Student: The target is the tRNA threonylcarbamoyladenosine biosynthesis protein TsaE from unclassified Candidatus Xiphinematobacter.

Target sequence: MEREFFTLSEAETQTVGEALAAKLSTGSVLCLEGPMGAGKTQFVKGLARGLGFFGEVTSPTFPLIHEYEGGRLFLVHFDFFRLDCEKAVEELGFSDYLDQAILAIEWGSKFPALLPSGTRTILFRILKNGGRCIAFSHTP

Starting minibinder: MVELPEKLRELLEKMEKERGDNLLEAENDDYFILFSKRLGAIALSGNFTDDEIEALRKLFAERFSQ

Predicted complex (target, then binder):
């Protein structure tokens, strides 16, 4: 079901992620698309908290990957923005996570051939009022 | 202050009666509202006007952030 959520703060964006976490299972793959600063990492912080992980959640843009264990399900947070090819993604162990974790992938559409069927795309936009729009689209 | 549509008022009444844990959610054909008690934060989906959004955020800040 398509929905657009409108948020005016980081905490509001985290609430959207927290709500989605209850509907996810191991093997769920989320592509997070949108400009830098549009709320993707804040959304993942909400996901992690919804799964029961309360540690530090930070952007994986430079380390490329963060693993969040200890909650109800294993969550792995990728950022493909700085990766040049599919081989670089596989060197992070991407294929090994696909059936063991929930994957949240910033810029996941950069390498669409790697994404399993059933991958959900979430679009993040920055609004003129300084808020954010988080849109859930159909999976391919 | 803009008067809230009846469908929105009905949804808010449903949410106020809910005794859920940390995350509250309610929806009807026109509106979907999420609220996190832990974060004190609301998220809205549907055809809200700017005045309705402002009114809802004030209401949730006053009534549900305990």
């Amino acid at each position: 079901m398509e929905r657009e959520f409108f948020t005016l703060s980081e905490a509001e964006t985290q609430t959207v992620g927290e709500a989605l976490a209850a509907k996810l299972s191991t093997g769920s793959v989320l592509c997070l698309e949108g400009p830098m600063g549009a709320g993707k990492t804040q959304f993942v912080k909400g996901l992690a908290r919804g799964l029961g992980f309360f540690g530090e959640v930070t952007s994986p843009t430079f380390p490329l990957i963060h693993e969040y264990e200890g909650g109800r399900l294993f969550l792995v947070h990728f950022d493909f923005f700085r990766l040049d090819c599919e081989k670089a993604v596989e060197e992070l162990g991407f294929s090994d996570y696909l059936d063991q974790a929930i994957l949240a992938i910033e810029w996941g559409s950069k390498f669409p051939a790697l994404l399993p069927s059933g991958t959900r795309t979430i679009l993040f936009r920055i609004l003129k009022n300084g808020g954010r729009c988080i849109a859930f689209s159909h999976t391919p | 202050m803009v008067e809230l549509p009846e469908k929105l008022r009905e949804l808010l009444e449903k949410m106020e009666k809910e005794r859920g844990d940390n995350l509250l959610e309610a929806e009807n054909d026109d509106y979907f509202i999420l609220f996190s008690k832990r974060l004190g934060a609301i998220a809205l989906s549907g055809n809200f006007t700017d005045d309705e959004i402002e009114a809802l955020r004030k209401l949730f800040a006053e009534r549900f952030s305990q």

Tutor: All structures and outcomes here are computed, not measured.

Student: Does F35→L, in the binder's second strand, raise predicted binding?

Tutor: The starting design has no reliable placement on the target, so F35 has no known partners. With leucine, predicted binding is about flat and the placement remains uncertain. The start stays the incumbent.

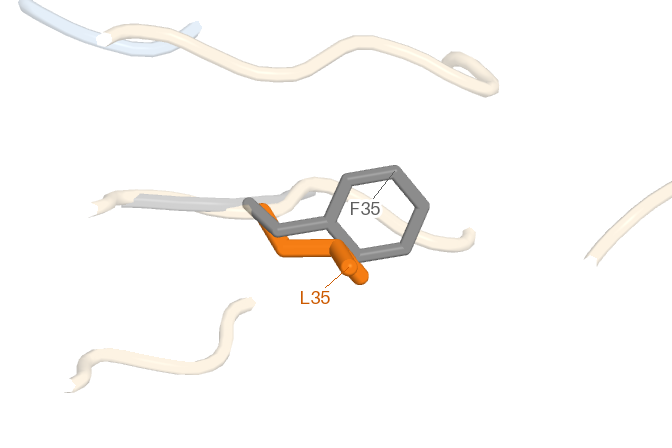
F35→L, with no target residue near enough to draw; close-ups show old side chains in gray, new ones in orange and target residues in blue. Throughout, dashed lines are the polar contacts of just the one model drawn; a bond that most other predictions lack is treated as absent in the text.

Student: L23, in the first strand, also lacks known partners. How does L23→V affect the modelled bound state?

Tutor: It is stabilised, and this variant becomes the incumbent. The binder now has a defined pose, with V23 against E18 and A19 on a target helix. Valine is shorter and favors strands, which may help it fit there.

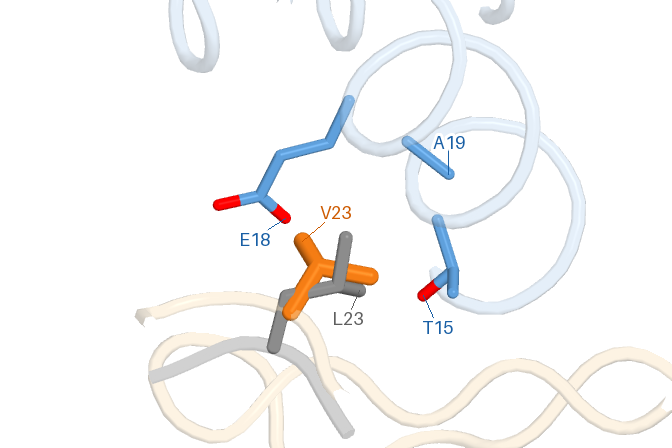
L23→V beside target T15, E18 and A19.

Student: Binder loop residue D30 has no steady partner, while F32, in the second strand, rests on target R3 and F5. Which way do D30→E and F32→H push predicted binding?

Tutor: Upward, and both are carried forward. E30 finds no lasting contact, and H32 keeps the same partners. A smaller, more polar ring may suit that spot, but neither mutation can be credited separately.

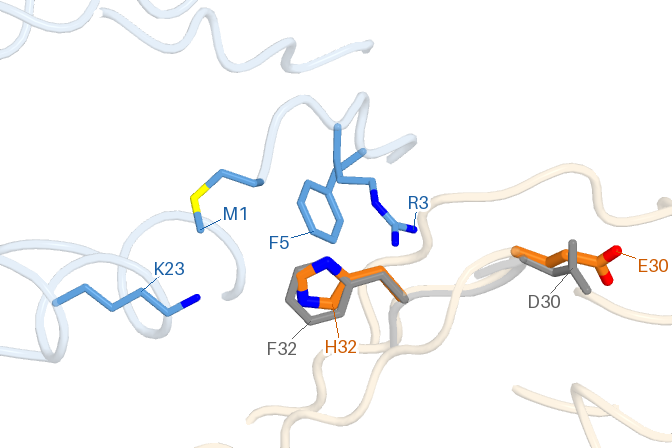
F32→H and D30→E, with target M1, R3, F5 and K23.

Student: In the binder, loop residue L39 lies against target A11 and Q14, third-strand I42 grazes target E12, and second-helix R57 touches target L8 and salt-bridges E12. Do L39→N, I42→V and R57→K raise predicted binding?

Tutor: They don't; they lower it. N39 only brushes A11 and T15, V42 still grazes E12, and K57 keeps the salt bridge but leaves L8. Binder S36 and A41 lose hydrogen bonds, and binder R38 leaves target F54. Losing leucine's packing may loosen the region, though the mutations aren't separated.

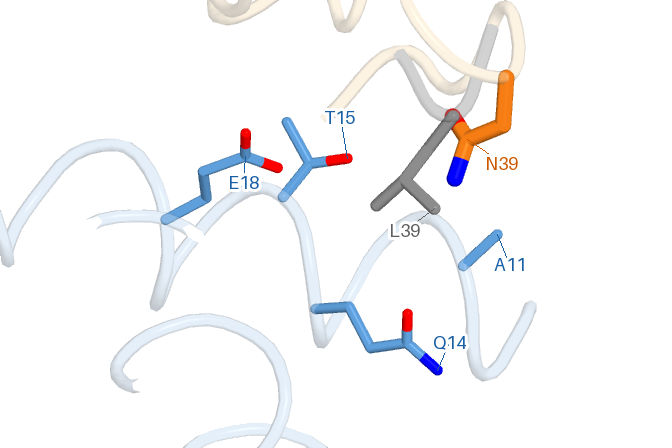
L39→N near target A11, Q14, T15 and E18.

Student: Binder S36, in the second strand, sits against target T15 and hydrogen-bonds to E18. What is the modelled impact of S36→E?

Tutor: The bound state is strongly destabilised, leaving no dependable pose. Glutamate probably crowds the site while setting a negative charge beside E18.

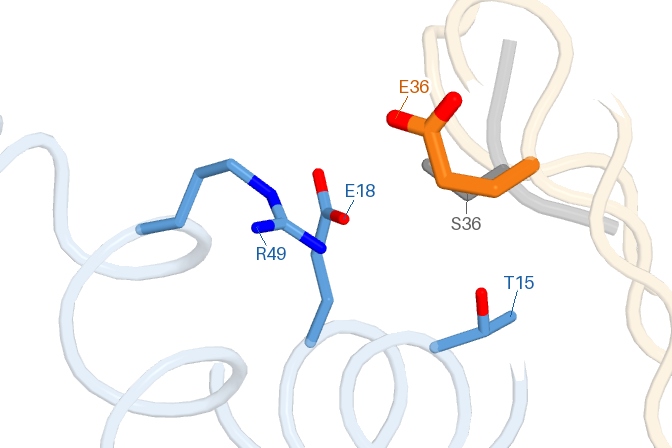
S36→E with target T15, E18 and R49.

Student: Third-strand A41 contacts target A11 and E12, and its backbone hydrogen-bonds to T15. Where does predicted binding go with A41→W, S36→L and L39→D together?

Tutor: Steeply downward, and the pose becomes uncertain. Tryptophan and leucine add bulk where small residues meet the helix, while aspartate replaces a greasy contact with charge. Any of them could be responsible.

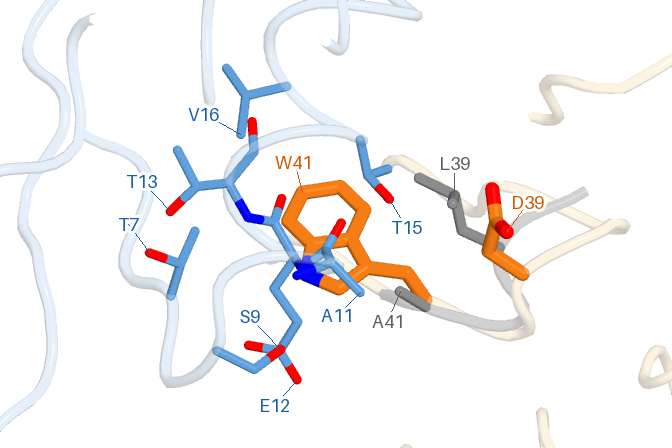
A41→W and L39→D laid onto the earlier design's pose, near target A11, E12, T15 and V16.

Student: Does L39→M alone, at the contact with target A11 and Q14, raise predicted binding?

Tutor: It doesn't; it lowers it. M39 keeps both partners and reaches target R49, so the contacts don't explain the drop. Methionine's flexibility may make it costlier to hold in place.

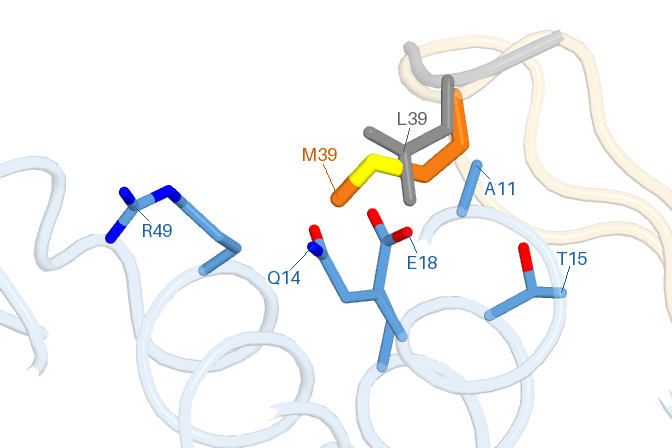
L39→M with target A11, Q14 and R49.

Student: Binder A43, in the third strand, lightly touches target F5, T7, E12, T15 and V16. How would you characterise the modelled effect of A43→I?

Tutor: The complex is severely destabilised, with no trustworthy pose. Light contacts need not mean spare room: alanine seems to face a shallow recess between target strand and helix that cannot take a branched side chain.

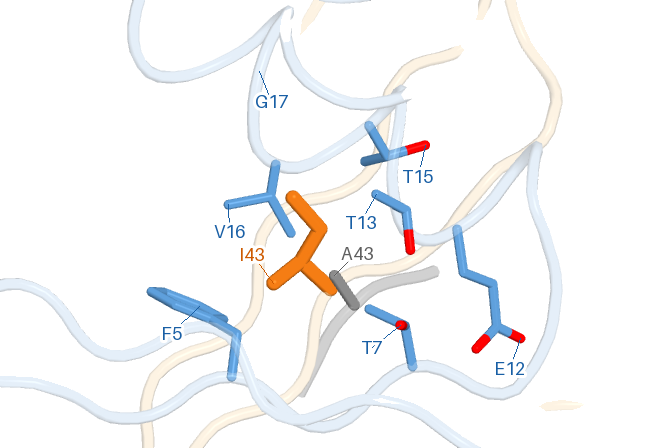
A43→I laid onto the earlier design's pose, among target F5, T7, E12, T15 and V16.

Student: In which direction does A43→M, in that same recess, push predicted binding?

Tutor: Far downward, again without a settled pose. Methionine is unbranched and flexible, so size looks like the shared problem.

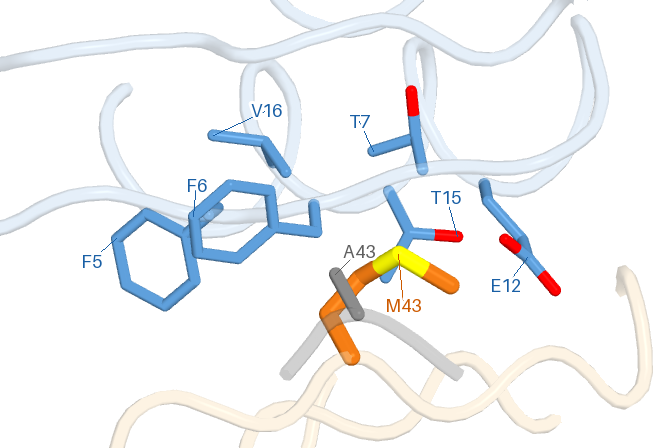
A43→M near target F5, T7, E12, T15 and V16.

Student: Does replacing the leucine against target A11 and Q14 with a ring, L39→F, raise predicted binding?

Tutor: It doesn't; binding is roughly flat, so leucine stays. F39 gives up A11 and lies against Q14, E18, G46 and R49, apparently an even trade.

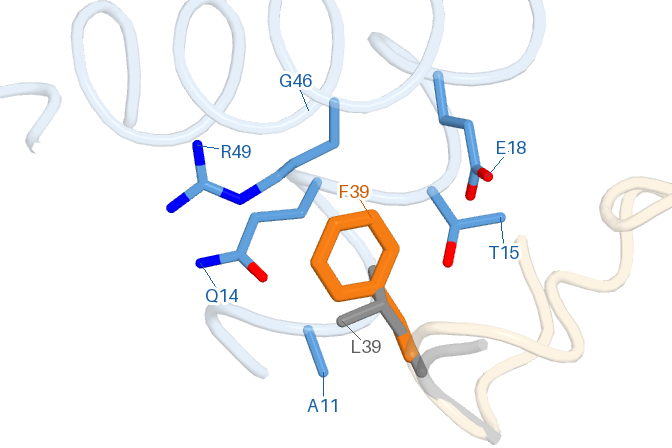
L39→F with target A11, Q14, E18, G46 and R49.

Student: Binder loop residue N28 makes a backbone hydrogen bond to target R3, H32 rests on R3 and F5, and F35 skims T15. What do N28→S, H32→L and F35→G do to the modelled bound state?

Tutor: It is essentially unaltered, and the incumbent stands. S28 merely brushes R3, while L32 and G35 keep the old partners. Binder R57 gains packing against E12, but binder L34 leaves V16 and A41 loses its bond to T15. These shifts may offset one another or simply matter little.

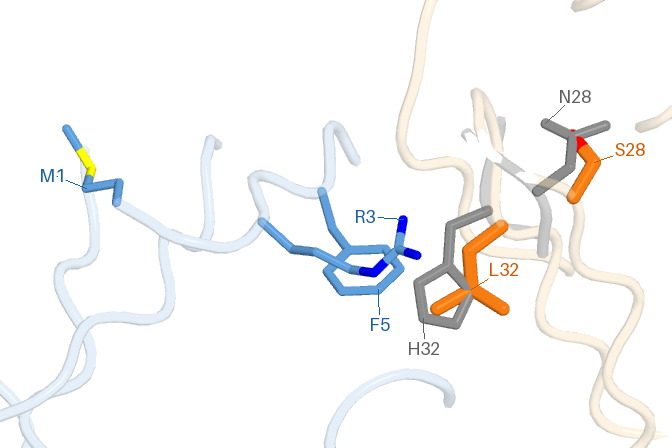
H32→L and N28→S near target M1, R3 and F5.

Student: Binder L34, in the second strand, nestles against target F5, V16 and A19. Which way does L34→R move predicted binding?

Tutor: Sharply downward, and no reliable pose remains. That patch is hydrophobic, so burying a long, charged side chain there is probably costly.

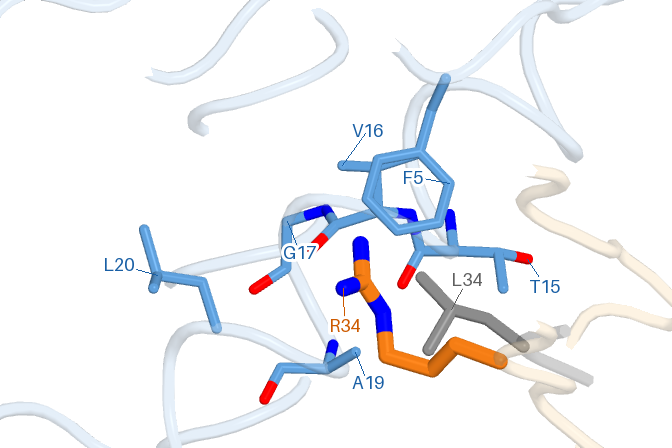
L34→R laid onto the earlier design's pose, near target F5, V16, A19 and L20.

Student: Binder E30 has no steady partner, F35 skims target T15, and third-strand L44 pairs backbone to backbone with target F6. Do E30→Q, F35→Y and L44→A raise predicted binding?

Tutor: They don't; it is about level, and none is kept. The contacts are unchanged. The bond to F6 uses main-chain atoms, which likely explains why alanine can serve.

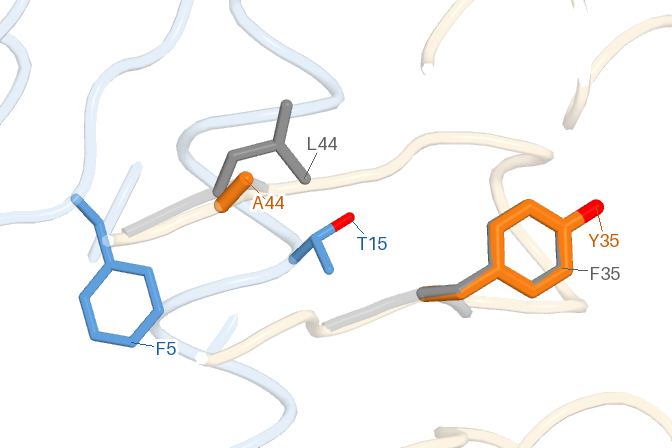
L44→A and F35→Y with target F5 and T15.

Student: How does the modelled complex respond to L34→I, on the F5, V16 and A19 patch, combined with I42→V and R57→K, both beside target E12?

Tutor: It is stabilised, giving a new incumbent. I34 contacts F5, T15 and A19, V42 still grazes E12, and K57 keeps the salt bridge without touching target L8. Binder A43 settles against T15, while A41 loses its bond there. Isoleucine's preference for strands may help, though it isn't isolated. The other two mutations also accompanied L39→N, which casts suspicion on asparagine for that earlier drop.

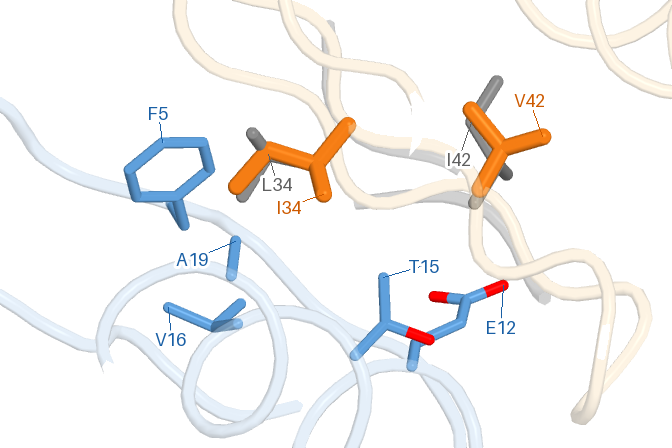
L34→I and I42→V with target F5, E12, T15, V16 and A19.

Student: Binder loop residue D29 has no lasting partner, while third-strand S45 hydrogen-bonds to the backbone of target E4 and touches F5. Where do D29→N and S45→D push predicted binding?

Tutor: Far downward, with the pose no longer dependable. S45→D is the likelier cause, since aspartate cannot donate a hydrogen bond as serine's hydroxyl does and brings negative charge near E4. D29→N can't be excluded.

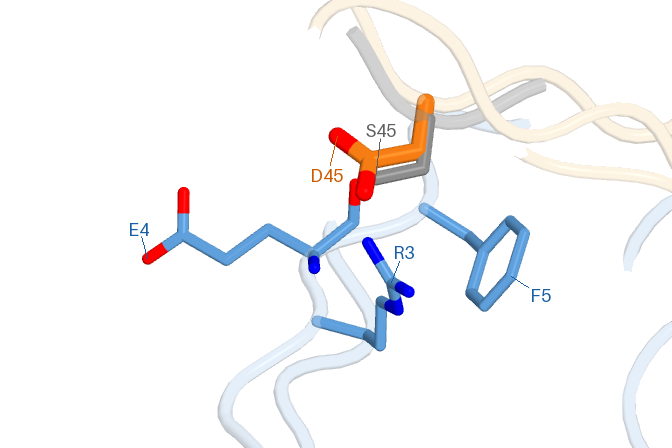
S45→D beside target R3, E4 and F5.

Student: The binder's own L8, in its first helix, makes no steady target contact. Does L8→V raise predicted binding?

Tutor: It does, and this variant becomes the incumbent. V8 has no steady target partner either, so contacts don't explain the gain. A shift in the binder's internal packing is one possibility.

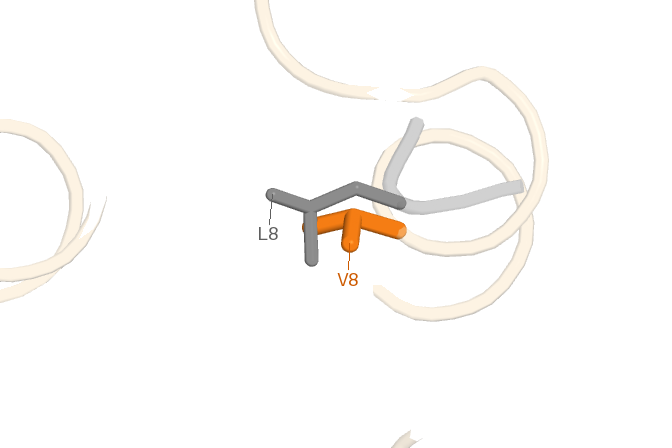
Binder L8→V, with no target residue close enough to show.

Student: What is the modelled impact of S45→M, at the serine that bonds to target E4's backbone and touches F5?

Tutor: The bound state is greatly destabilised. M45 lies against R3, E4 and F5, but the hydrogen bond is gone. Together with the aspartate variant, this suggests the position needs a small hydrogen-bond donor.

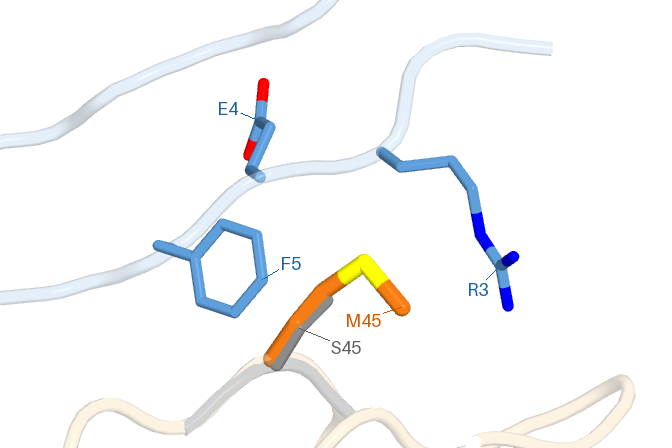
S45→M with target R3, E4 and F5.

Student: Binder N28 has that backbone hydrogen bond to target R3. In which direction does N28→D push predicted binding?

Tutor: Nowhere much, so asparagine stays. D28 preserves the bond, and its added charge brings no evident benefit.

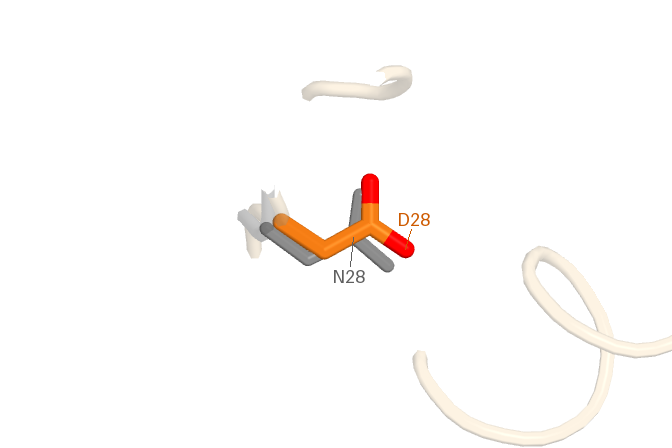
N28→D, with no target residue near enough to appear.

Student: Does L39→Y, at the contact with target A11 and Q14, raise predicted binding?

Tutor: It doesn't; binding is about flat, and the incumbent stays. Y39 hydrogen-bonds to Q14 and rests against Q14 and E18, but leaves A11, while binder A43 loses its packing against T15. The gains and losses seem to balance.

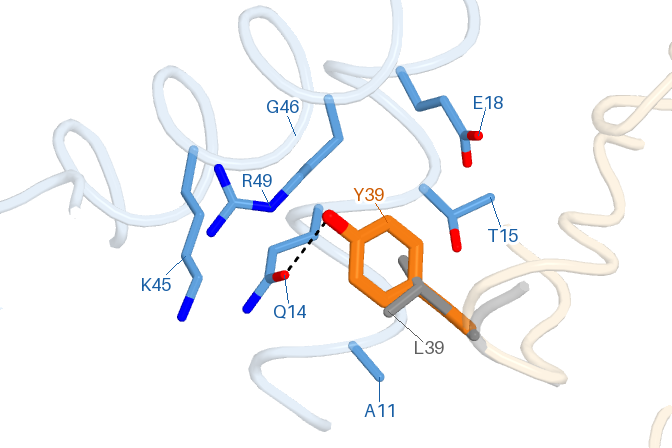
L39→Y with target A11, Q14, T15 and E18.

Student: Which design is best overall?

Tutor: The one carrying L8→V, L23→V, D30→E, F32→H, L34→I, I42→V and R57→K. It is predicted to bind far better than the start, with a confidently modelled interface.

Its sequence is: MVELPEKVRELLEKMEKERGDNVLEAENDEYHIIFSKRLGAVALSGNFTDDEIEALKKLFAERFSQ

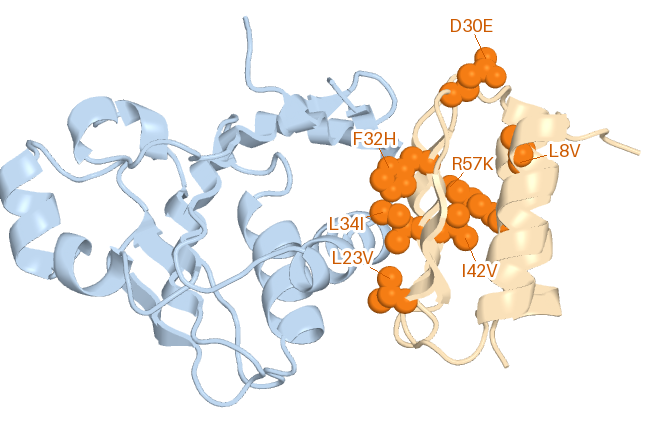
The whole final complex, with the target pale blue, the binder pale orange and side chains that differ from the start as orange spheres.

Student: What does this target want from a binder?

Tutor: The predictions favor a sheet that pairs with the target's strand and lies against the adjoining helix. Binder L44 bonds to target F6 through its backbone, and binder S45 supplies a small donor for the backbone of target E4.

Compact hydrophobic side chains suit binder positions 23 and 34, with V23 on target E18 and A19, and I34 on target F5, T15 and A19. Binder H32 also covers F5. At binder position 39, leucine or an aromatic ring does better than methionine. Small residues are favored against the helix: binder A43, S36 with its bond to target E18, and probably A41.

Around the rim, binder E25, E27, R38 and K57 form salt bridges with target K23, R3, E18 and E12 respectively, though their individual worth is untested.

The predictions argue against bulk at binder position 43, arginine at 34, glutamate at 36, and giving up the hydroxyl at 45.